The target is a sporulation protein from a Lachnospiraceae bacterium.

Target sequence: MKRKPISYVSEHFNLPQDIINGACIVTSYGNRYVYIENYKGIMEYTDDFIRIQGKNCKVLIKGKSLSIYYYGDNDMRVDGKIESVNYTI

Starting nanobody, numbered sequentially along the chain: QVQLVESGGGSVQAGGSLRLSCAASGKVSIVRNMGWFRQAPGKEREGVAALRKSSGSTYYADSVKGRFTVSLDNAKNTVYLQMNSLKPEDTALYYCAAGLPSSSEDYPFDNMNYWGQGTQVTVSA

Backbone model:
């Protein structure tokens, strides 16, 4: 288990679309964790299912032993055995 | 998910006091706000009292300021509503609610994600 991110700082925040549109940026690190930027809220949080509100869509993360490792004003990290990441409107 | 269970409702005469409790369980570590709402028959549900867990800041409807106090026991994940100087117009079904983080939430009564089943408070004249 990782207690804290150590050196993966902001490499994913270089997309012009993120700046212009405020879209969620979802970065998967294998099937072990998902990093989400520009989220607007957490709608639901269970061991098997996490629903996150973005600007124009929702991000659905399904898996096992899911937990929110970290969340801030604009970003968050979900850990667990990730089985799927889906977008809905 | 978060489960909320209210208790402490009942009947009292005007001027009396009651204390409501709401025990939270489940994924409670990311709950940002907790609070109390009420709904009288034929009326819309209204916010009564809420607090933000990180700061301890409390918020009250004007109709209950000075009479009601919301508080939190973090160790038990339980929020309380102390209701003093009760009036017949306080009669309602009282609900506990909990909100998860949201960037658009400036007011702790907004965007509640989880709700209890409610506990009845009846105040007779």
């Amino acid at each position: 288990m990782k207690r804290k991110p150590i050196s993966y700082v902001s490499e994913h925040f270089n997309l012009p679309q993120d700046i212009i549109n405020g879209a969620c940026i979802v970065t998967s690190y294998g099937n072990r964790y998902v990093y989400i930027e520009n989220y607007k809220g957490i709608m639901e949080y269970t061991d098997d299912f996490i629903r996150i509100q973005g600007k124009n869509c929702k991000v659905l993360i399904k898996g096992k032993s899911l937990s929110i490792y970290y969340y801030g004003d604009n970003d968050m990290r979900v850990d667990g055995k990730i089985e799927s990441v889906n977008y809905t409107i | 998910q978060v489960q909320l269970v209210e208790s402490g409702g009942g009947s009292v005469q005007a001027g009396g006091s009651l204390r409501l409790s709401c025990a939270a369980s489940g994924k409670v570590s990311i709950v940002r706000n907790m609070g109390w709402f009420r709904q009288a028959p034929g009326k819309e549900r209204e916010g009564v009292a809420a607090l933000r867990k990180s700061s301890g800041s409390t918020y009250y409807a004007d109709s209950v300021k000075g009479r009601f106090t919301v508080s939190l026991d973090n160790a038990k994940n339980t929020v309380y509503l102390q209701m003093n100087s009760l009036k017949p117009e306080d009669t309602a079904l009282y609900y506990c609610a909990a909100g998860l983080p949201s960037s658009s939430e400036d007011y702790p009564f907004d965007n509640m994600n989880y709700w209890g089943q409610g506990t009845q408070v009846t105040v007779s004249a």

All structures and binding outcomes described here come from computational prediction, not from measurement.

## Candidate 1

K27G/I30Y/P101S alters CDR1 and CDR3. The nanobody's Lys27 forms a salt bridge with target Asp47, lies against Tyr45 and Thr46, and hydrogen-bonds to the Leu66 backbone. Its Ile30 touches target Ile42, Tyr45 and Tyr71, while its Pro101 contacts Ile42 and Tyr71 and makes a main-chain hydrogen bond with Ile42.

The candidate is a poorer predicted binder than the start, which remains the working design. No reliable binding arrangement emerges. Glycine cannot supply the salt bridge, but any of the swaps could be responsible.

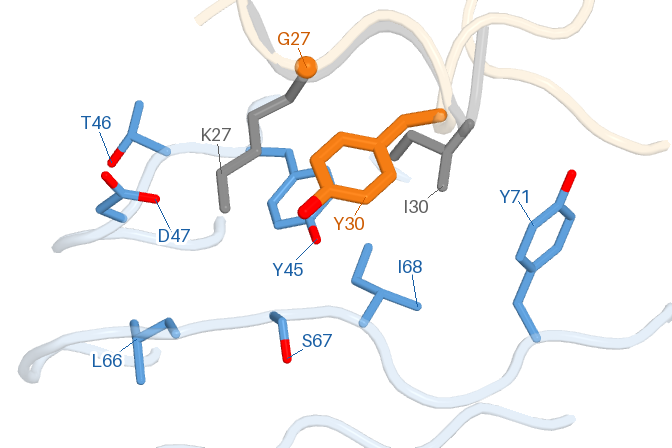
I30Y and K27G near target Tyr45, Asp47 and Tyr71, with old side chains in gray, new ones in orange and target residues in blue. These views use one predicted model apiece and draw its polar contacts as dashes; the text counts only contacts that most of the models share.

## Candidate 2

S102R/S103R/Y114R places arginines in CDR3. Both serines hydrogen-bond to the backbone of target Lys40, and the nanobody's Tyr114 bonds to that of target Tyr45.

This too is a poorer predicted binder, and it is dropped. Its placement is uncertain. Long, positive side chains may be unwelcome beside the target's lysine.

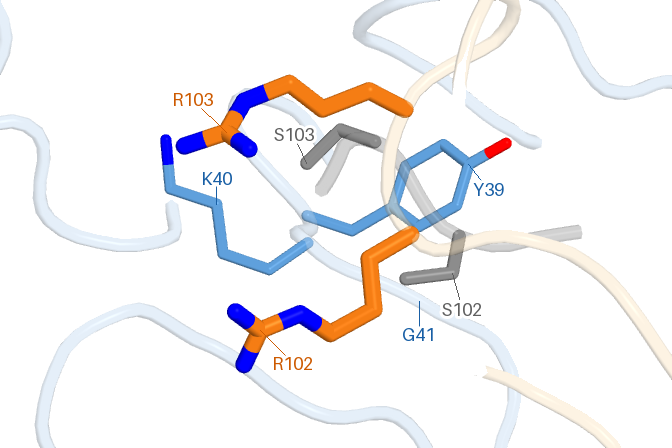
S102R and S103R beside target Tyr39, Lys40 and Gly41.

## Candidate 3

L100V/P101L/S103L changes CDR3, where Leu100 rests on target Ile42, Pro101 meets target Ile42 and Tyr71, and Ser103 bonds to the target's Lys40 backbone.

The result is a better predicted binder and becomes the working design. The nanobody shifts, bringing Val100 against target Met43 and Leu101 against target Lys40, Gly41, Met43 and Gln53. Leu103 finds no consistent partner. The nanobody's Lys27 leaves target Thr46 and Asp47 and bonds to the Tyr45 backbone, while its Gln1 gains contact with target Glu44. Nonpolar packing around Met43 plausibly drives the gain, although no swap is isolated.

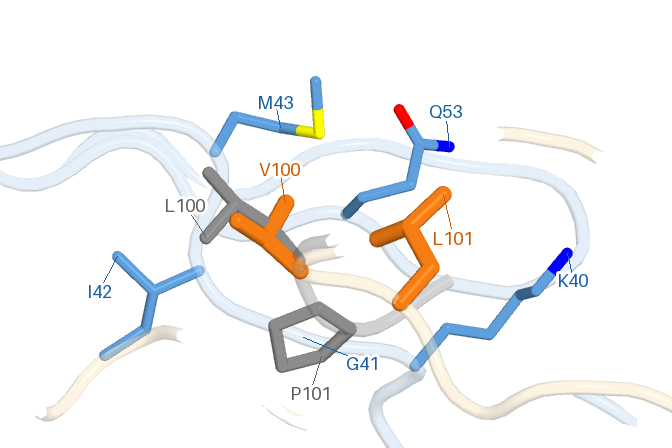
P101L and L100V with target Lys40, Gly41, Ile42, Met43 and Gln53.

## Candidate 4

I30Y/L101D replaces the CDR1 isoleucine that sits on target Ile42 and Tyr45, and the CDR3 leucine that covers target Lys40, Gly41, Met43 and Gln53.

A much poorer predicted binder results, and the working design stands. The complex is not confidently modelled. Aspartate may be costly to bury against Met43, and tyrosine may crowd the isoleucine's site.

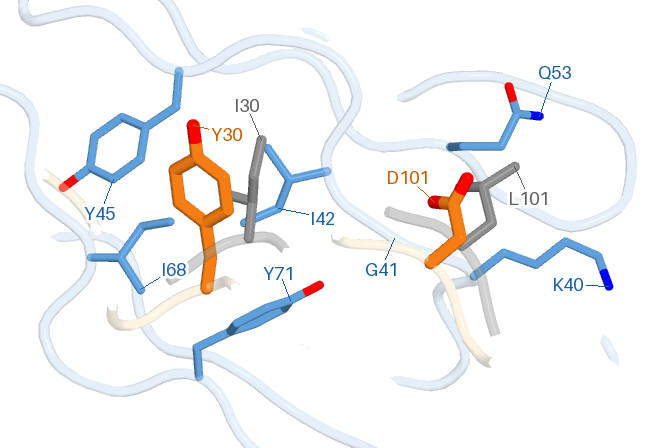
I30Y and L101D among target Lys40, Ile42, Tyr45 and Gln53.

## Candidate 5

I30T/Y114R again changes the residue on target Ile42 and Tyr45, together with a CDR3 tyrosine that now only grazes target Met43.

The candidate is a much poorer predicted binder and is discarded. It has no well-defined position on the target. Threonine keeps isoleucine's branching but offers less nonpolar surface, which may weaken packing, though the arginine could also contribute.

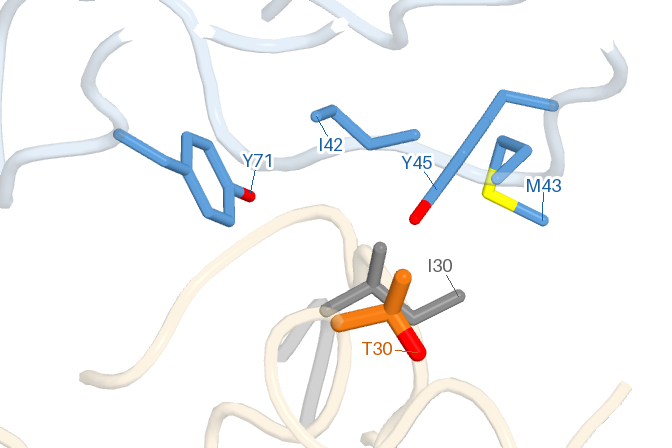
I30T near target Ile42, Met43, Tyr45 and Tyr71.

## Candidate 6

R32H is a single swap in CDR1. Arg32 hydrogen-bonds to the backbone of target Lys40, Gly72 and Asp73, bonds to Tyr71, and lies against Asp73.

Histidine yields a much poorer predicted binder, so arginine stays. No dependable complex is obtained. The short imidazole probably cannot reproduce the reach and the spread of hydrogen-bond donors with which arginine links these separate stretches of the target.

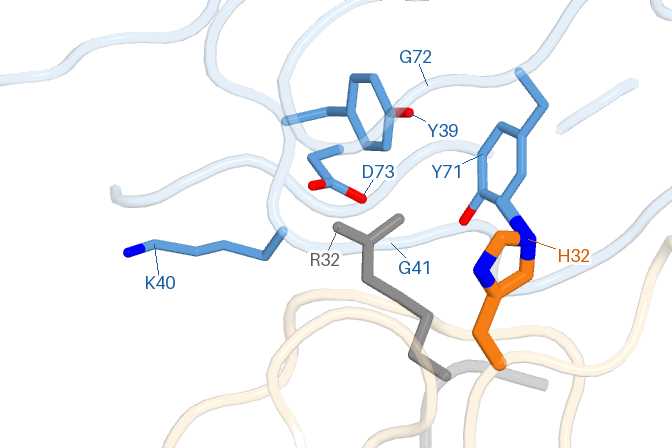
R32H with target Lys40, Tyr71, Gly72 and Asp73.

## Candidate 7

K27M/I30Y/R32Y is confined to CDR1. Lys27 touches target Tyr45 and bonds to its backbone, Ile30 contacts target Ile42 and Tyr45, and Arg32 links target Lys40 to the Tyr71–Asp73 segment.

This combination is a much poorer predicted binder and is not kept. Its binding mode is unresolved. Losing Arg32 may be sufficient, given candidate 6, so little can be inferred about the other swaps.

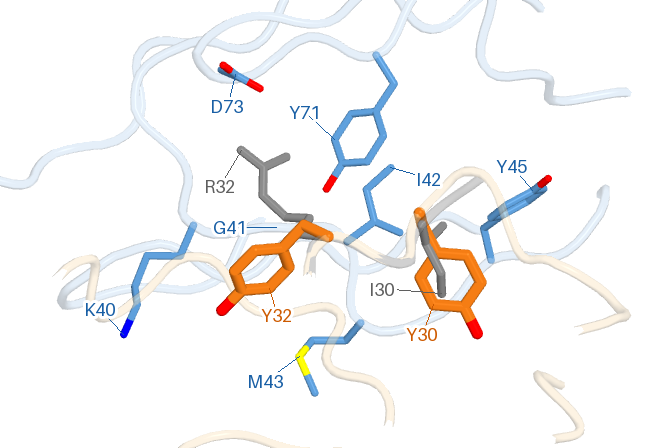
R32Y and I30Y near target Lys40, Ile42, Tyr45, Tyr71 and Asp73.

## Candidate 8

K27H/S54K replaces the CDR1 lysine bonded to the target's Tyr45 backbone and a CDR2 serine that brushes target Asp73.

The pair makes a much poorer predicted binder, leaving the working design unchanged. The nanobody cannot be placed with confidence. Histidine may be too short for the Tyr45 bond, or the new lysine may disturb the nanobody's Arg32, which also contacts target Asp73.

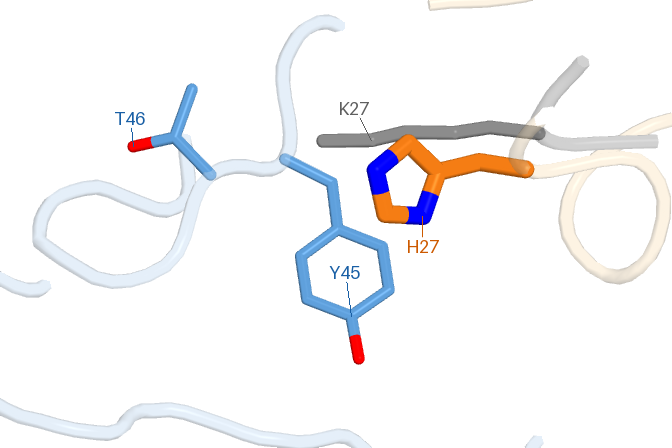
K27H beside target Tyr45 and Thr46.

## Candidate 9

I30F/V100L/L101A redistributes nonpolar bulk. Beforehand, Ile30 rests on target Ile42 and Tyr45, Val100 on target Met43, and Leu101 on target Lys40, Gly41, Met43 and Gln53.

The candidate is a poorer predicted binder and is set aside. It docks differently, with Phe30 along target Ile42 through Tyr45. Leu100 contacts target Tyr71 and bonds through its own backbone to Tyr45, and Ala101 touches target Ile68. These contacts apparently do not compensate for the packing that Val100 and Leu101 provided.

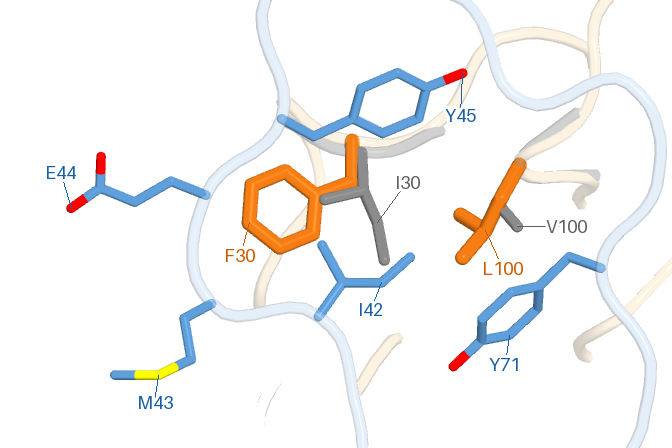
I30F and V100L with target Ile42, Met43, Glu44, Tyr45 and Tyr71.

## Candidate 10

K27R/R32L changes the CDR1 lysine at target Tyr45 and the arginine that bonds to target Lys40, Tyr71, Gly72 and Asp73.

It is a much poorer predicted binder and goes no further. The modelled orientation is unreliable. Leucine has no side-chain hydrogen-bond donor, a likelier cause than the conservative swap at position 27, though the two are not separated.

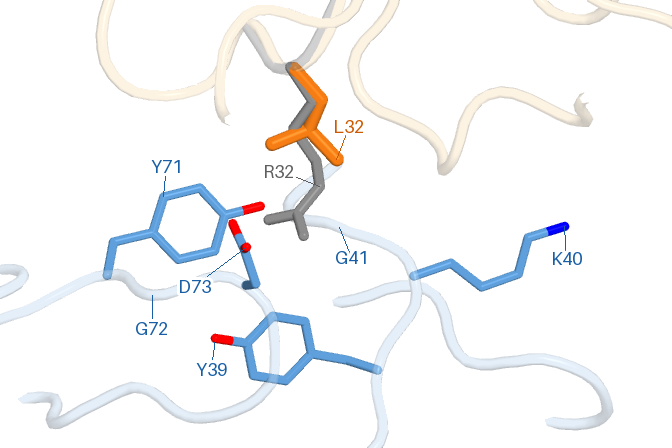
R32L near target Lys40, Tyr71, Gly72 and Asp73.

## Candidate 11

R32T/N113D/Y114F combines another replacement of that hydrogen-bonding arginine with swaps at CDR3 residues that only skim target Met43.

Again the outcome is a much poorer predicted binder, and the working design is retained. No convincing interface forms. Threonine is polar but probably too short to span the arginine's partners, and its effect may mask those of the CDR3 swaps.

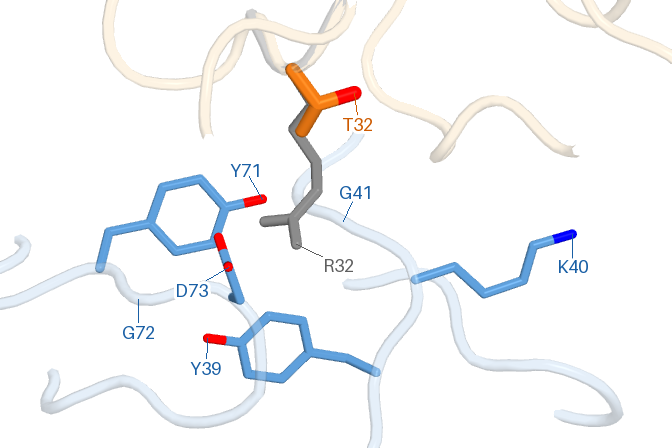
R32T facing target Lys40, Tyr71, Gly72 and Asp73.

## Candidate 12

R32Y alone puts an aromatic ring in place of the arginine joining target Lys40 to Tyr71, Gly72 and Asp73.

Tyrosine gives a much poorer predicted binder and is rejected. The docking is indeterminate. As with histidine, a rigid ring seems unable to replace the flexible, positively charged donor. This swap could by itself account for candidate 7.

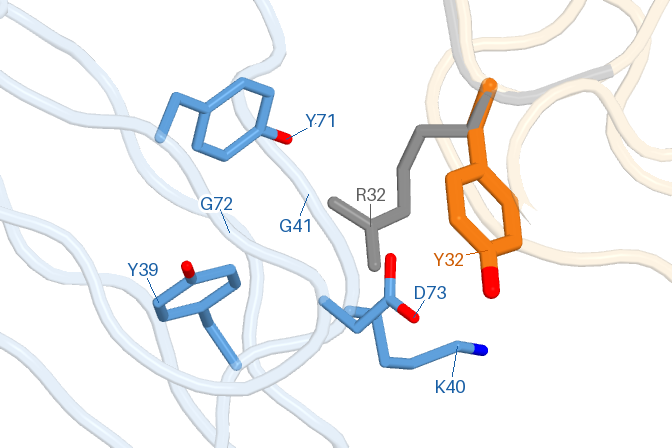
R32Y alongside target Lys40, Tyr71, Gly72 and Asp73.

## Candidate 13

I30L/V100L/S102F alters Ile30, on target Ile42 and Tyr45, and Val100, on target Met43. It also replaces Ser102, whose main chain and hydroxyl both bond to the target's Lys40 backbone.

The candidate is a much poorer predicted binder, and none of its swaps is adopted. It lacks a trustworthy binding geometry. Leucine preserves nonpolar character at positions 30 and 100 but branches differently, so shape may matter, although the phenylalanine confounds that reading.

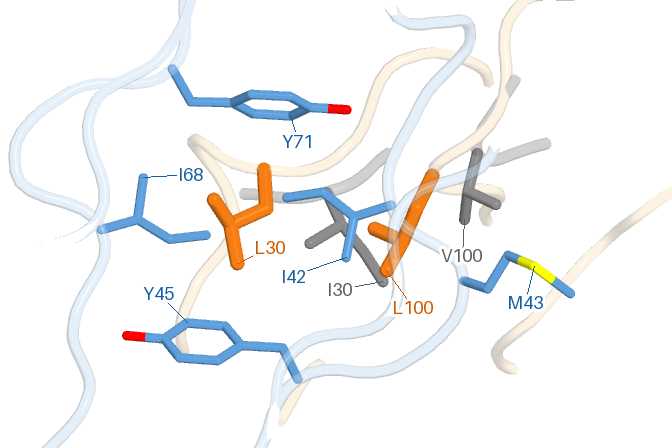
V100L and I30L near target Ile42, Met43, Tyr45 and Tyr71.

## Candidate 14

Y107E replaces a CDR3 tyrosine that makes no persistent contact with the target.

The swap produces a better predicted binder and enters the working design. Glu107 also stays clear of the target, so contacts do not explain the gain. An effect on loop conformation or overall charge is possible.

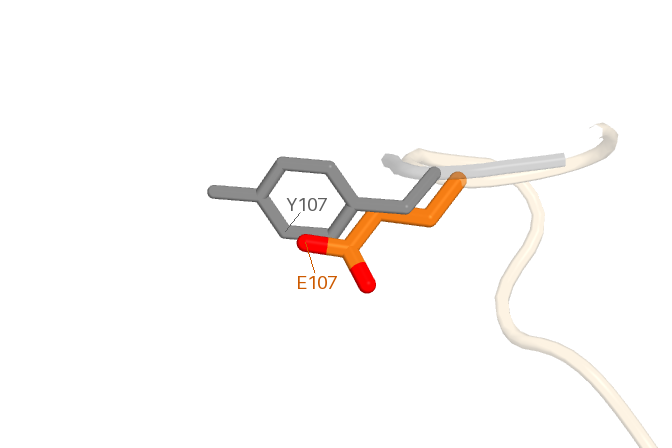
Y107E, with no target residue close enough to be drawn.

## Candidate 15

S29R/D110E changes a CDR1 serine in marginal contact with target Tyr71 and a CDR3 aspartate with no regular target partner.

Together they make a better predicted binder, and both are carried forward. Arg29 lies against target Ile68 and hydrogen-bonds to its backbone, whereas Glu110 remains unengaged. Arginine's reach offers a likely explanation, but the two swaps are not tested separately.

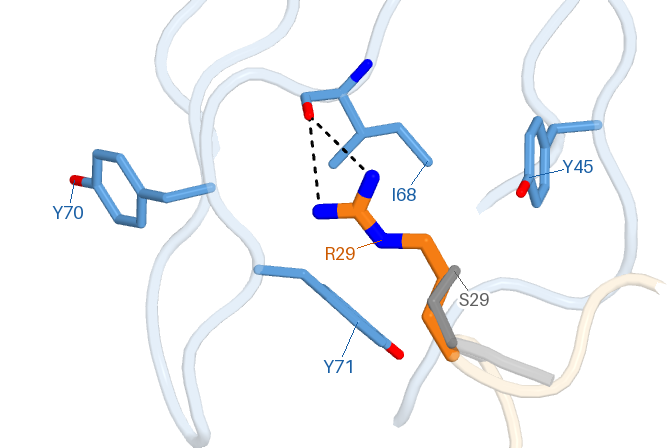
S29R with target Tyr45, Ile68, Tyr70 and Tyr71.

## Candidate 16

S102F, on its own, replaces the CDR3 serine that bonds to the target's Lys40 backbone through both main chain and hydroxyl.

The candidate is a comparable predicted binder, and the working design keeps serine. Phe102 retains the main-chain bond but loses the side-chain one, and the nanobody's Arg32 loses its bond to target Gly72. The hydroxyl thus appears dispensable here. This points toward the leucines as the problem in candidate 13, although the background has since changed.

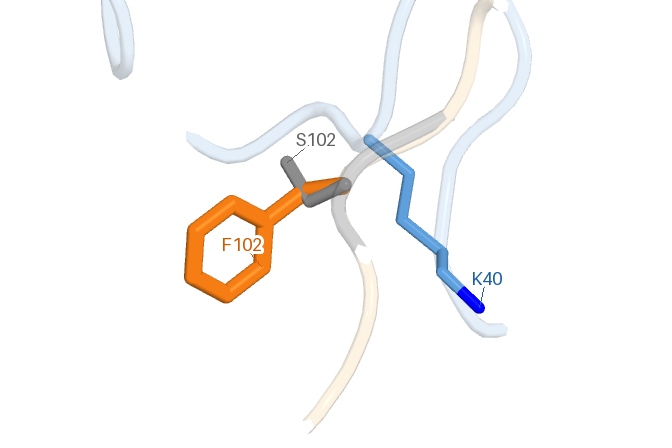
S102F next to target Lys40.

## Candidate 17

L101N/S102T/Y114L alters CDR3 at the leucine covering target Lys40, Gly41, Met43 and Gln53, the serine bonded to target Lys40, and the tyrosine at the edge of target Met43.

This is a much poorer predicted binder and is not retained. Its position on the target is poorly defined. Since position 102 tolerates phenylalanine and Tyr114 is peripheral, putting polar asparagine in the leucine's place is the likeliest cause, though not an isolated one.

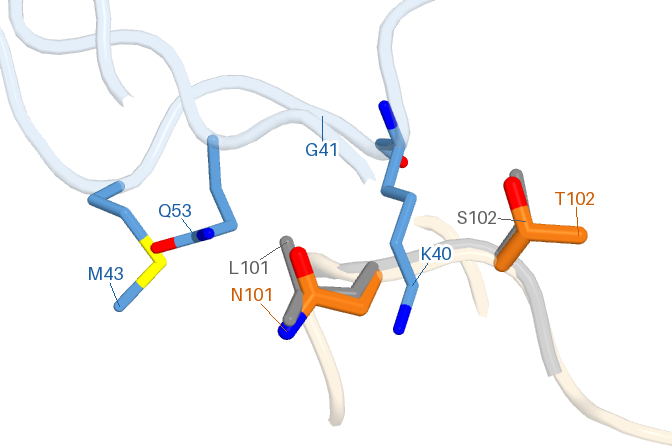
L101N and S102T near target Lys40, Gly41, Met43 and Gln53.

## Final design

The best design is candidate 15, carrying S29R/L100V/P101L/S103L/Y107E/D110E. It is a much better predicted binder than the start, with an interface modelled at moderate confidence.

Final sequence: QVQLVESGGGSVQAGGSLRLSCAASGKVRIVRNMGWFRQAPGKEREGVAALRKSSGSTYYADSVKGRFTVSLDNAKNTVYLQMNSLKPEDTALYYCAAGVLSLSEDEPFENMNYWGQGTQVTVSA

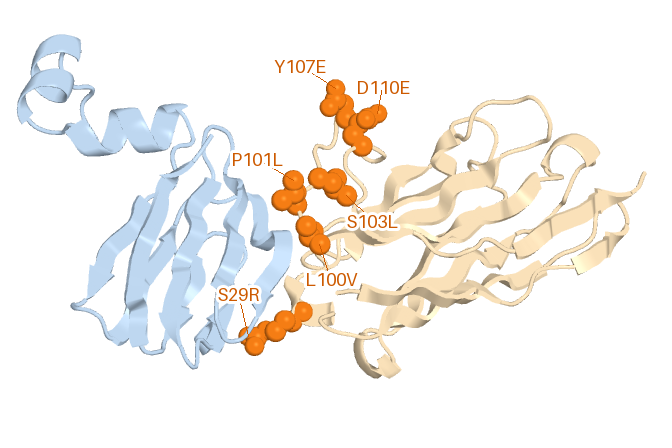
The whole final complex, with the target in pale blue, the nanobody in pale orange and the side chains that differ from the start as orange spheres.

The predictions favor a binder that packs nonpolar side chains along the target's Lys40–Tyr45 stretch and hydrogen-bonds to the exposed backbone there and nearby. The clearest preference is for arginine at nanobody position 32, linking target Lys40 with Tyr71, Gly72 and Asp73. Histidine and tyrosine each give a much poorer predicted binder, as do combinations containing leucine or threonine there.

The favored packing places Ile30 on target Ile42 and Tyr45, Val100 on Met43, and Leu101 across Lys40, Gly41, Met43 and Gln53. Long donors suit the edges, with Lys27 reaching the target's Tyr45 backbone and Arg29 its Ile68 backbone. Evidence for these positions comes only from combined swaps. Position 102 seems to contribute mainly through its main chain, and glutamate at 107 is favored without direct contact.

The predictions argue against removing Arg32 and, more tentatively, against replacing Lys27, changing the size or branching of Ile30, putting a small or polar residue at 101, or crowding arginines beside target Lys40.